Mutating a minibinder against a Planctomycetota protein

The target was a carboxypeptidase regulatory-like domain-containing protein from Planctomycetota.

Target sequence: MGHSRRAIAFLCLSGVLLSGCGGDPLGRHAISGTVTLDGAPVENGTISFQPVDQGTTSSGTAFTGGTYSLSQENGLPVGKYLVTINAPKPGTGGTPSPDALPGDPLPPPQELIPPEWNVKSDQTIEVKEGGPFEFNFEIVTKRR

Starting binder: GEELEFLNFALISPNEDGTVDYIARVKVNGKIYYFWFKSDKEELSFDEAREAMKYYYERYKARQ

Modelled complex:
Amino acid sequence: MGHSRRAIAFLCLSGVLLSGCGGDPLGRHAISGTVTLDGAPVENGTISFQPVDQGTTSSGTAFTGGTYSLSQENGLPVGKYLVTINAPKPGTGGTPSPDALPGDPLPPPQELIPPEWNVKSDQTIEVKEGGPFEFNFEIVTKRR
Amino acid sequence: GEELEFLNFALISPNEDGTVDYIARVKVNGKIYYFWFKSDKEELSFDEAREAMKYYYERYKARQ
């Protein structure tokens, strides 16, 4: 029967992708992961990545449901990054009133995330050429 | 001039009309401020959030 001469898998050989030839000029990698606070997913938050060394720009994203994702276009080149994570407490300082308009100033919100993960962060990741590209953050508000 | 440096942002809440409220943390002349802005997306990159915030901030300035 013609099944053997229909080795259709051979048609895909001409489509071999040569990564590196036409790769992202900035060498950015998509990254993703999870964020928990005391074992529970951070329902609404923001994560940012600031280069430790000179030569790249910071990136970041808002996220919901305890998972974040940066596409390649918003991703990180190989390097070390300082991680900051913020999650304002709902209903504190940052809630717009019914009479406010978008763009109006808001009072400072109450921050749920300990300062060791934002204003005083020394938490780092390293993005390497071969990965990993998943970085999970387990934030704990108590230590002994 | 007064240049607004967009530092970060966070989701406040989704709304029934399909918009989402965000808070932006910004620096103006060395001082930290917080501004409300809206988007129709629950996941925003920094670039998207910065542009949305700038749009509403300019309208706020026009109201002053």
């Amino acid at each position: 029967m013609g099944h053997s001469r229909r080795a259709i898998a051979f048609l895909c050989l001409s489509g071999v992708l040569l990564s590196g030839c036409g790769g992202d000029p900035l060498g950015r990698h998509a990254i993703s992961g999870t964020v928990t606070l005391d074992g529970a997913p951070v329902e609404n938050g923001t994560i940012s990545f600031q280069p430790v060394d000179q030569g790249t720009t910071s990136s970041g994203t808002a996220f919901t449901g305890g998972t974040y994702s940066l596409s390649q276009e918003n991703g990180l080149p190989v390097g070390k990054y300082l991680v900051t994570i913020n999650a304002p407490k709902p209903g504190t300082g940052g809630t717009p009133s019914p009479d406010a308009l978008p763009g109006d100033p808001l009072p400072p919100p109450q921050e749920l995330i300990p300062p060791e993960w934002n204003v005083k962060s020394d938490q780092t990741i390293e993005v390497k050429e071969g990965g990993p590209f998943e970085f999970n953050f387990e934030i704990v508000t108590k230590r002994r | 001039g007064e240049e607004l440096e967009f530092l970060n942002f966070a989701l406040i809440s989704p709304n029934e009309d399909g918009t989402v409220d965000y808070i932006a943390r910004v620096k103006v002349n060395g001082k930290i401020y917080y501004f409300w802005f809206k988007s129709d997306k629950e996941e925003l990159s920094f670039d998207e959030a910065r542009e949305a915030m700038k749009y509403y901030y300019e309208r706020y300035k026009a109201r002053q």

All structures were modelled, and each gain, loss or tie in binding was computed rather than measured.

The first variant, Ile12Leu, was predicted to bind about as tightly as the starting binder. Ile12, in the binder's first strand, only grazed the target's Gly94, Thr95, Pro96 and Leu106, while leucine settled against Gly94. Exchanging similar hydrophobic side chains at so light a contact apparently mattered little, and the starting binder remained the working design.

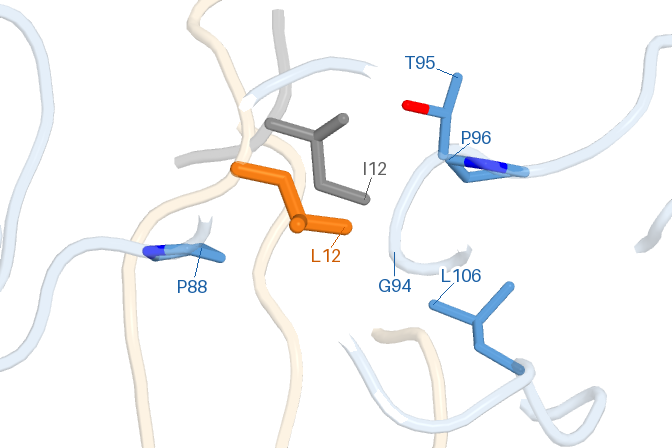
Ile12Leu near the target's Gly94, Thr95, Pro96 and Leu106, with the old side chain gray, the new one orange and target residues blue. Throughout, dashed lines are the polar contacts of just the one model drawn; the description keeps to bonds found in a majority of the models.

Glu43Asp+Leu44Phe was predicted to diminish binding. Both positions lay in the binder loop before the helix, where Glu43 brushed the target's Ala62 and the Leu44 backbone hydrogen-bonded to the target's Thr61 and Ala62. The variant could not be placed reliably on the target, so its contacts were unknown. It was dropped.

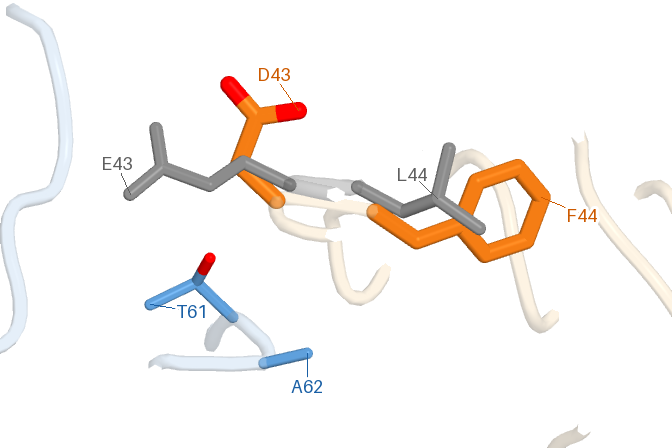
Glu43Asp+Leu44Phe beside the target's Thr61 and Ala62.

With Leu11Asp+Tyr34Phe, predicted binding was weaker. Leu11 in the first strand had made little contact, but Tyr34 in the third shared a backbone hydrogen bond with the target's Leu106 and lay against its Pro108 and Pro109. No dependable model of the complex emerged, leaving open whether the new charge or the missing hydroxyl was responsible. Neither mutation was kept.

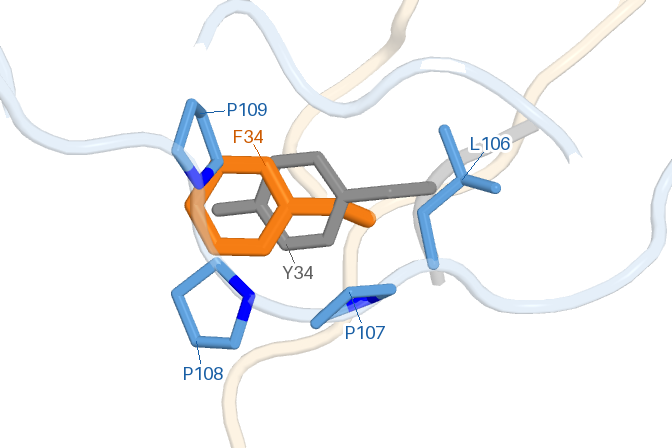
Tyr34Phe with the target's Leu106 through Pro109.

Ala10Leu was predicted to bind more tightly. From the first strand, alanine had reached only the target's Pro88, whereas leucine also met Thr46, Asn86 and Ala87. The larger hydrophobic side chain probably filled space that a methyl group had left open. This variant became the working design.

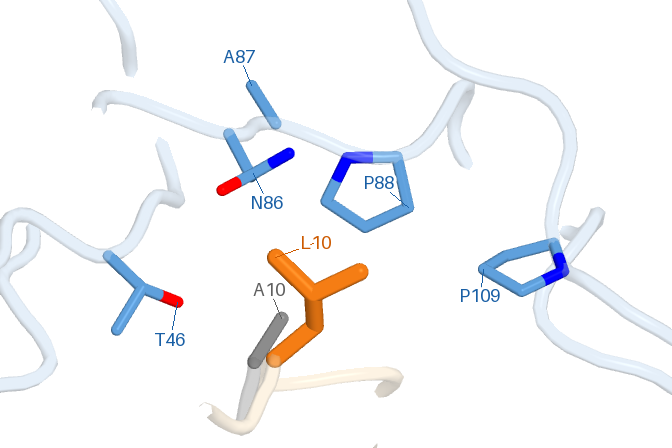
Ala10Leu among the target's Thr46, Asn86, Ala87, Pro88 and Pro109.

Arg25Met+Phe35Arg was predicted to boost binding greatly. In the second strand, Arg25 had lacked a steady partner, and methionine now touched the target's Asn118. In the third, Arg35 retained phenylalanine's contact with the target's Pro105 and added a hydrogen bond to the Gly103 backbone. Arginine suits such a spot, having a carbon chain to lay against proline and a tip that donates hydrogen bonds.

The binder's first strand also gained hydrogen bonds, from the Leu7 backbone to the target's Ser48 and Gln50 and from Asn8 to the target's Thr46 backbone, while the binder's Leu44 lost its own. The benefit could not be divided between the mutations, and both entered the working design.

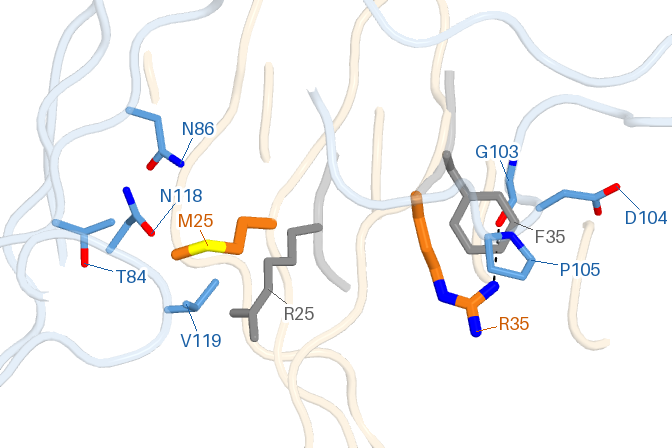
Arg25Met+Phe35Arg, with target residues including Gly103, Pro105 and Asn118.

Predicted binding was much weaker with Phe46Met. Phe46, in the binder's helix, had covered the target's Ser48, Ser58, Ser59 and Gly60, and methionine held only Gly60. The recently gained hydrogen bonds of the binder's Leu7 and Asn8 vanished too. A flat ring probably fitted these small residues better than a flexible chain, and may have steadied the nearby strand. Phenylalanine stayed.

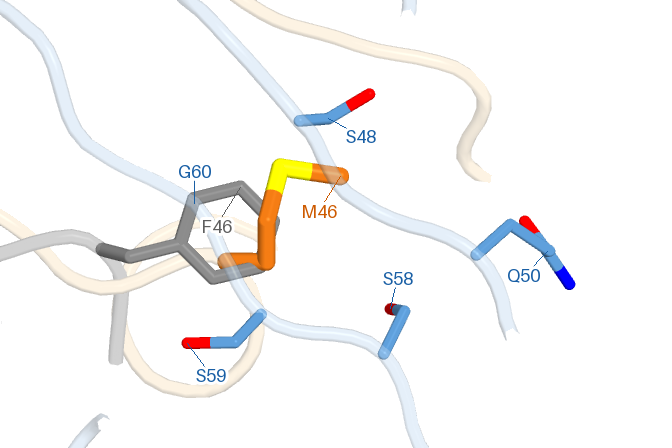
Phe46Met facing the target's Ser48, Gln50, Ser58, Ser59 and Gly60.

Met25Phe+Phe46Met was predicted to bind far more weakly than the working design. Phe25 found no lasting contact in place of the target's Asn118, Met46 touched only the target's Ser48, and the same first-strand hydrogen bonds disappeared. Since Phe46Met alone had been so costly, the result said little about Phe25. The pair was discarded.

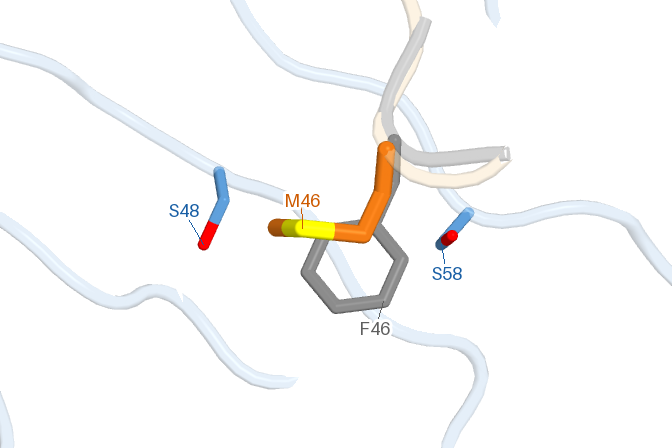
Phe46Met near the target's Ser48 and Ser58, with the old binder laid onto the new pose.

Arg35Leu+Trp36Tyr, in the third strand, was predicted to diminish binding. Leu35 still rested on the target's Pro105, but its nonpolar side chain could not hydrogen-bond to Gly103. Tyr36 preserved tryptophan's contacts with the target's Pro96, Ala100, Leu101, Pro102 and Leu106, and its backbone bonds to Gly103 and Asp104. The binder's Arg63 lost a hydrogen bond to the target's Leu101. The missing bonds or the smaller ring could account for the decline, and neither mutation was adopted.

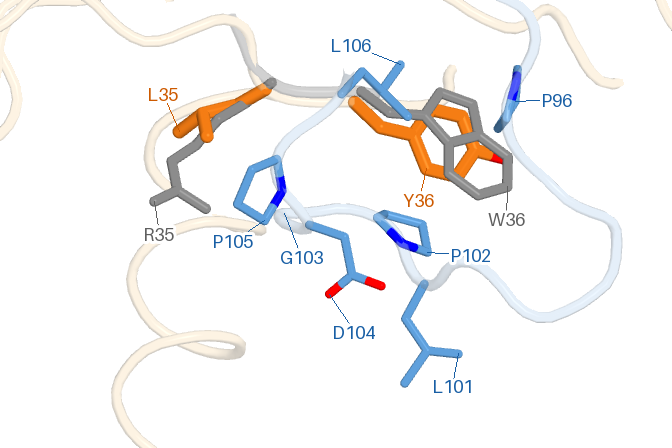
Arg35Leu+Trp36Tyr with the target's Pro96 and Leu101 through Leu106.

For Asn8Gln+Arg35Asn, predicted binding was much weaker. Asn8 had hydrogen-bonded to the target's Asn86 and to the backbone of its Thr46 and Thr84. Glutamine, the same amide on a longer stem, merely leaned on Thr46, suggesting that reach mattered here. Asn35 kept the bond to the target's Gly103 but gave up Pro105. With losses at both sites, the pair was set aside.

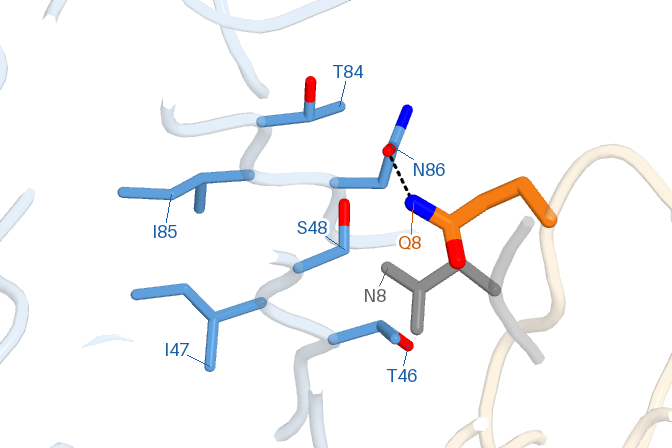
Asn8Gln between the target's Thr46 to Ser48 and Thr84 to Asn86 segments.

Asn8Leu+Arg35Met was predicted to bind much more weakly. Leucine resembles asparagine in shape but has no polar groups, and it scarcely reached the target's Asn86. Met35 touched the target's Gly103 without a hydrogen bond. The binder shifted on the target, losing the Leu7 hydrogen bonds and the Met25 contact. Removing both polar side chains may have loosened its placement, and the working design stood.

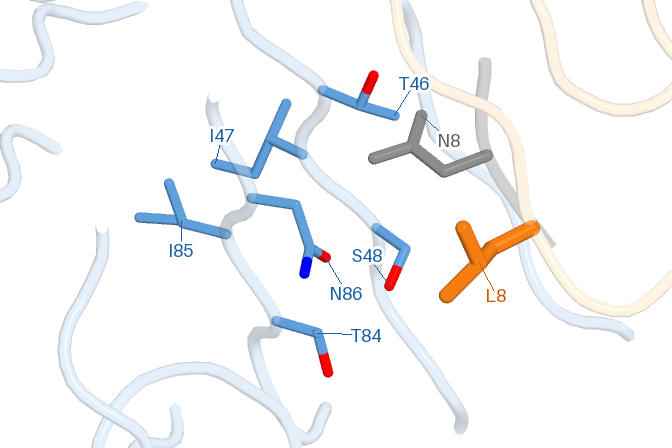
Asn8Leu, with target residues including Thr46, Thr84 and Asn86.

Leu10Phe+Tyr34Arg was predicted to diminish binding sharply. Phe10 kept the target's Pro88 but traded Asn86 for Thr46 and Pro109. Arg34 preserved the backbone bond to the target's Leu106 and the contact with Pro108, but not that with Pro109. The binder's Leu7 and Asn8 also lost hydrogen bonds. Extra bulk at position 10 or the loss of a ring against the prolines might explain this, and neither mutation was retained.

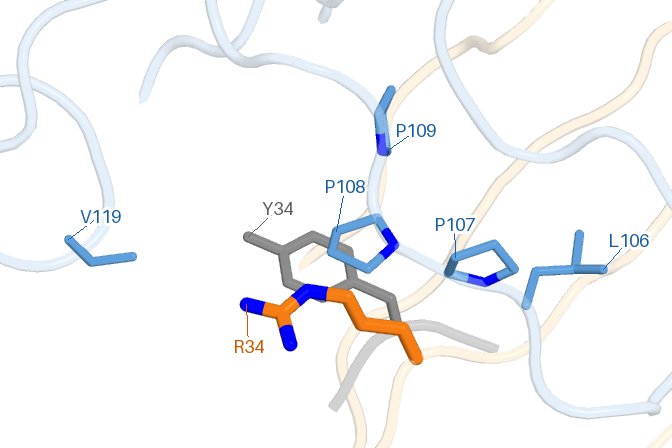
Tyr34Arg beside the target's Leu106 through Pro109 and Val119.

Met53Asn+Arg63Lys, both in the helix, gave far weaker predicted binding. Met53 had hardly touched the target's Gly103, whereas Arg63 had formed a salt bridge with the target's Asp104 and hydrogen bonds to the backbone of Leu101 and Pro102. Lysine keeps the charge but lacks arginine's broad bonding group, and asparagine tends to be poor in helices. Without a trustworthy pose, neither explanation could be checked. The variant was dropped.

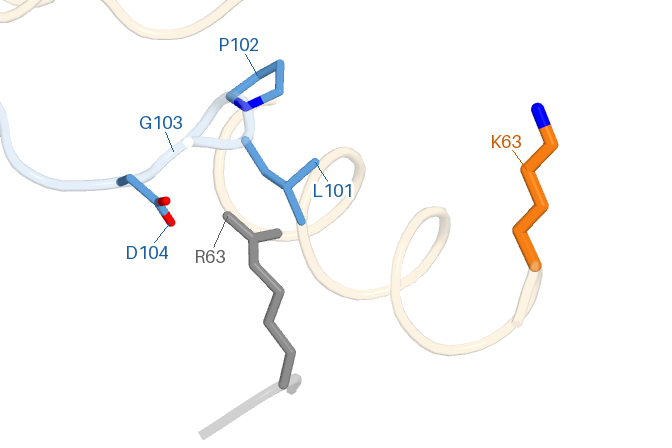
Arg63Lys near the target's Leu101 through Asp104, with the variant laid onto the earlier design's pose.

Leu10Phe+Tyr56Thr was predicted to bind much more weakly. Phe10 held the target's Asn86 and Pro88 and added Pro109, while Thr56 in the helix still met the target's Pro102, as tyrosine had. These contacts did not explain the decline, although the binder's Phe9, Ile23 and Arg35 each lost a contact elsewhere. The working design was unchanged.

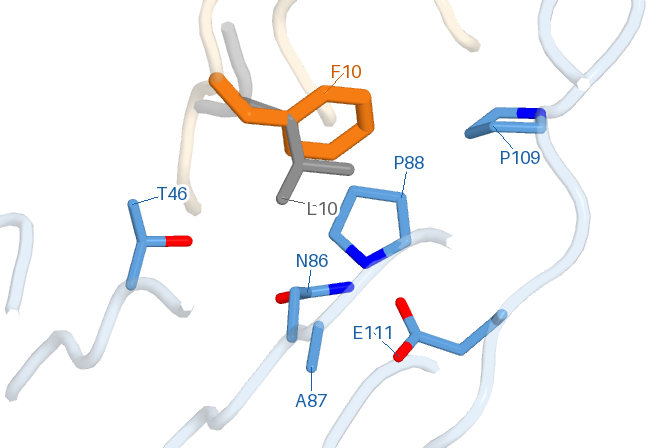
Leu10Phe, with target residues including Asn86, Pro88 and Pro109.

Asn8Tyr+Phe9Ile was predicted to diminish binding greatly. Tyr8 maintained a hydrogen bond to the target's Asn86 but not those to the Thr46 and Thr84 backbone. Ile9 kept its own backbone bond to the target's Thr46 while losing the packing that phenylalanine had provided. Both mutations plausibly loosened the first strand's fit, and both were left behind.

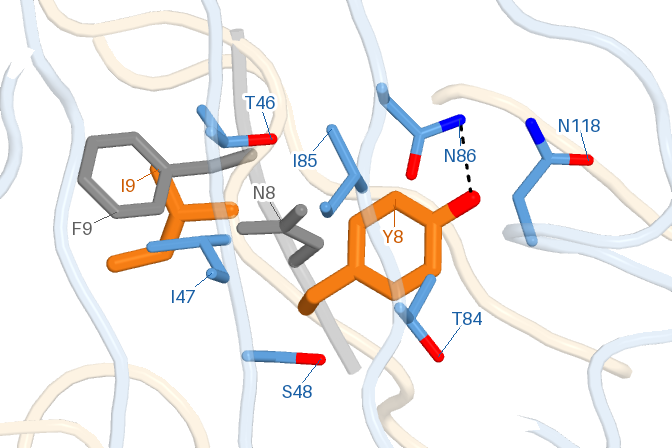
Asn8Tyr+Phe9Ile, with target residues including Thr46, Thr84 and Asn86.

With Leu10Met+Met25Arg, predicted binding was far weaker. Met10 added the target's Ala87 and Pro109 to leucine's contacts, but the restored Arg25 again had no stable partner. Hydrogen bonds from the binder's Leu7 and Asn8 that had arrived with Arg25Met+Phe35Arg were lost. That hinted at a role for Met25, though Met10 could also have been responsible. The pair was not kept.

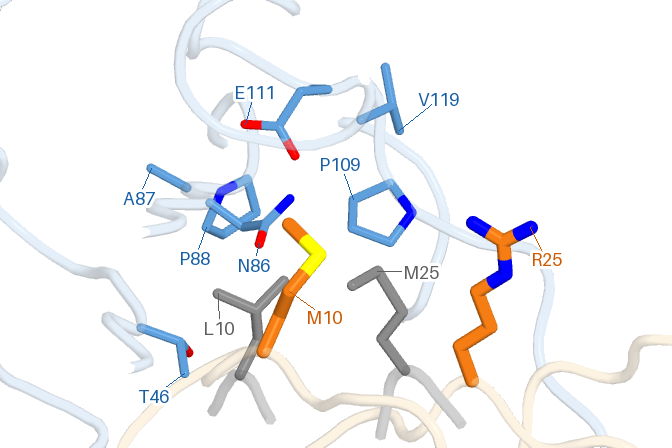
Leu10Met+Met25Arg, with target residues including Asn86, Ala87, Pro88 and Pro109.

Leu10Ile+Trp36Tyr was predicted to bind far more weakly. Leu10 had sat against the target's Asn86 and Pro88, and Trp36 in the target loop running from Pro96 to Leu106. The variant's position on the target was too uncertain to show what became of these contacts. Isoleucine branches nearer the backbone and tyrosine is smaller than tryptophan, so either might have fitted less well. Both were discarded.

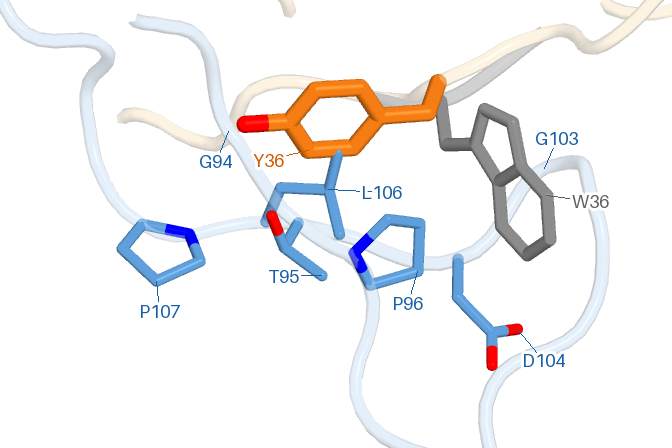
Trp36Tyr near target residues including Pro96, Gly103, Asp104 and Leu106, with the variant laid onto the earlier design's pose.

Glu5Leu was predicted to diminish binding. At this first-strand position, both side chains only skimmed the target's Gln50, so the local contacts offered no explanation. Farther away, the binder's Asn8 and Ile32 gained contacts while its Phe9, Ile23 and Arg63 lost some. Glutamate was retained.

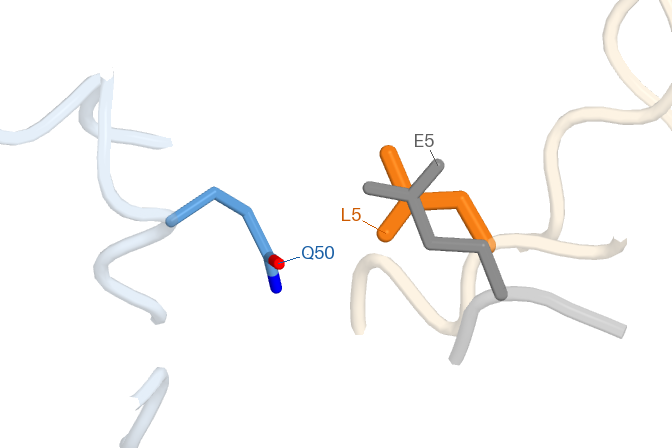
Glu5Leu beside the target's Gln50.

For Ile12His+Met25Val, predicted binding was weaker. His12 was as marginal as isoleucine had been, brushing the target's Gly94 and Thr95. Val25 lost the target's Asn118 and only grazed Asn86, probably because valine lacks methionine's reach. Neither mutation was tested alone, and the working design stood.

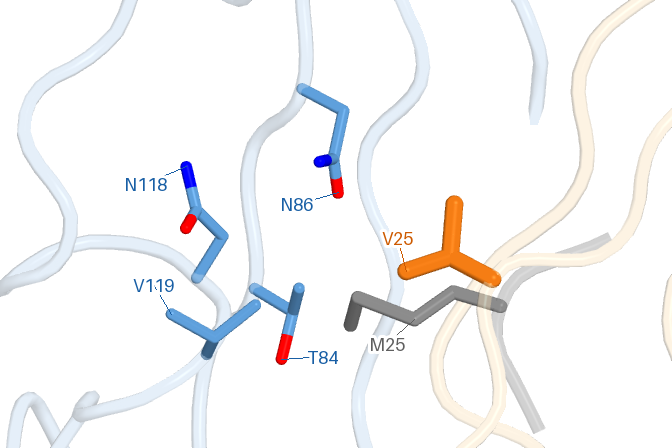
Met25Val near the target's Thr84, Asn86, Asn118 and Val119.

Phe9Trp+Asp21Asn was predicted to bind more tightly. Trp9 kept the backbone bond and packing with the target's Thr46 and extended over Gly60 and Thr61. In the second strand, Asp21 had made no consistent contact, whereas Asn21 lay against the target's Pro96. A broader ring and a neutral side chain beside proline could each have helped, evidently outweighing the lost contacts of the binder's Ile23 with the target's Pro109 and of its Tyr60 with the target's Pro105. Both mutations were carried forward.

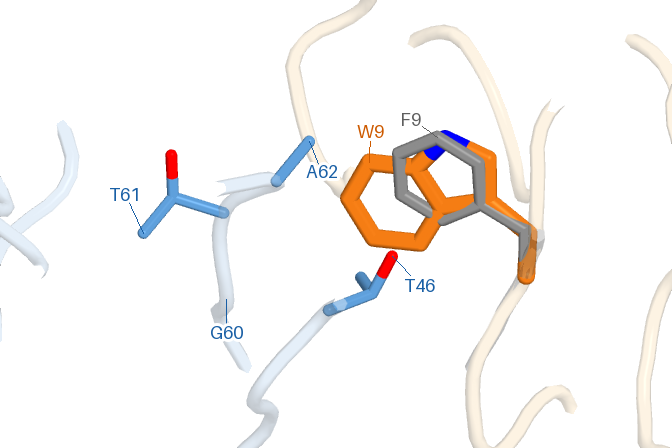
Phe9Trp with the target's Thr46, Gly60, Thr61 and Ala62.

This last working design was the best overall, combining Phe9Trp, Ala10Leu, Asp21Asn, Arg25Met and Phe35Arg. It was predicted to bind far more tightly than the starting binder, with a confidently modelled interface.

Final binder: GEELEFLNWLLISPNEDGTVNYIAMVKVNGKIYYRWFKSDKEELSFDEAREAMKYYYERYKARQ

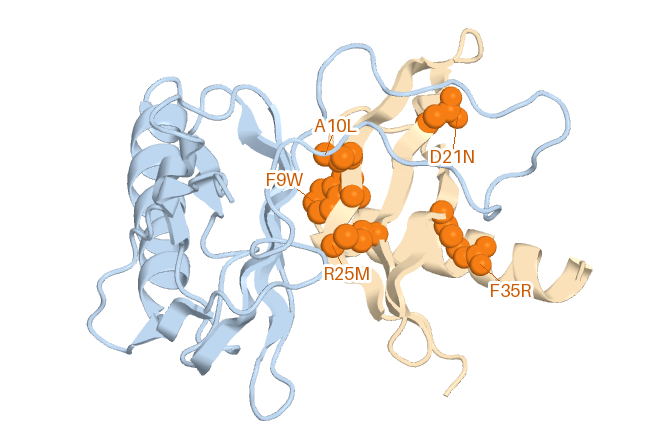
The whole final complex, with the target pale blue, the binder pale orange and side chains that differ from the start as orange spheres.

The predictions favored a binder that gripped two regions of this target. On the target's strands, they favored backbone hydrogen bonds from binder positions 7 and 9, a short amide at 8, leucine at 10, and broad aromatic rings at 9 and 46 over the small residues around the target's Gly60. Methionine at binder position 25 supplied the reach to the target's Asn118.

Along the target's proline-rich loop, they favored backbone pairing and aromatic packing from the binder's Tyr34 and Trp36, with neutral Asn21 beside the target's Pro96. Arginines at binder positions 35 and 63 bonded to the loop's backbone, the latter also pairing with the target's Asp104.

The clearest mutations to avoid, each predicted to weaken binding on its own, were Phe46Met and Glu5Leu. The predictions also disfavored variants that replaced the binder's Asn8, Leu10, Met25, Tyr34, Arg35, Trp36 or Arg63, even with similar residues, although that evidence came from paired mutations and was less certain for any one position.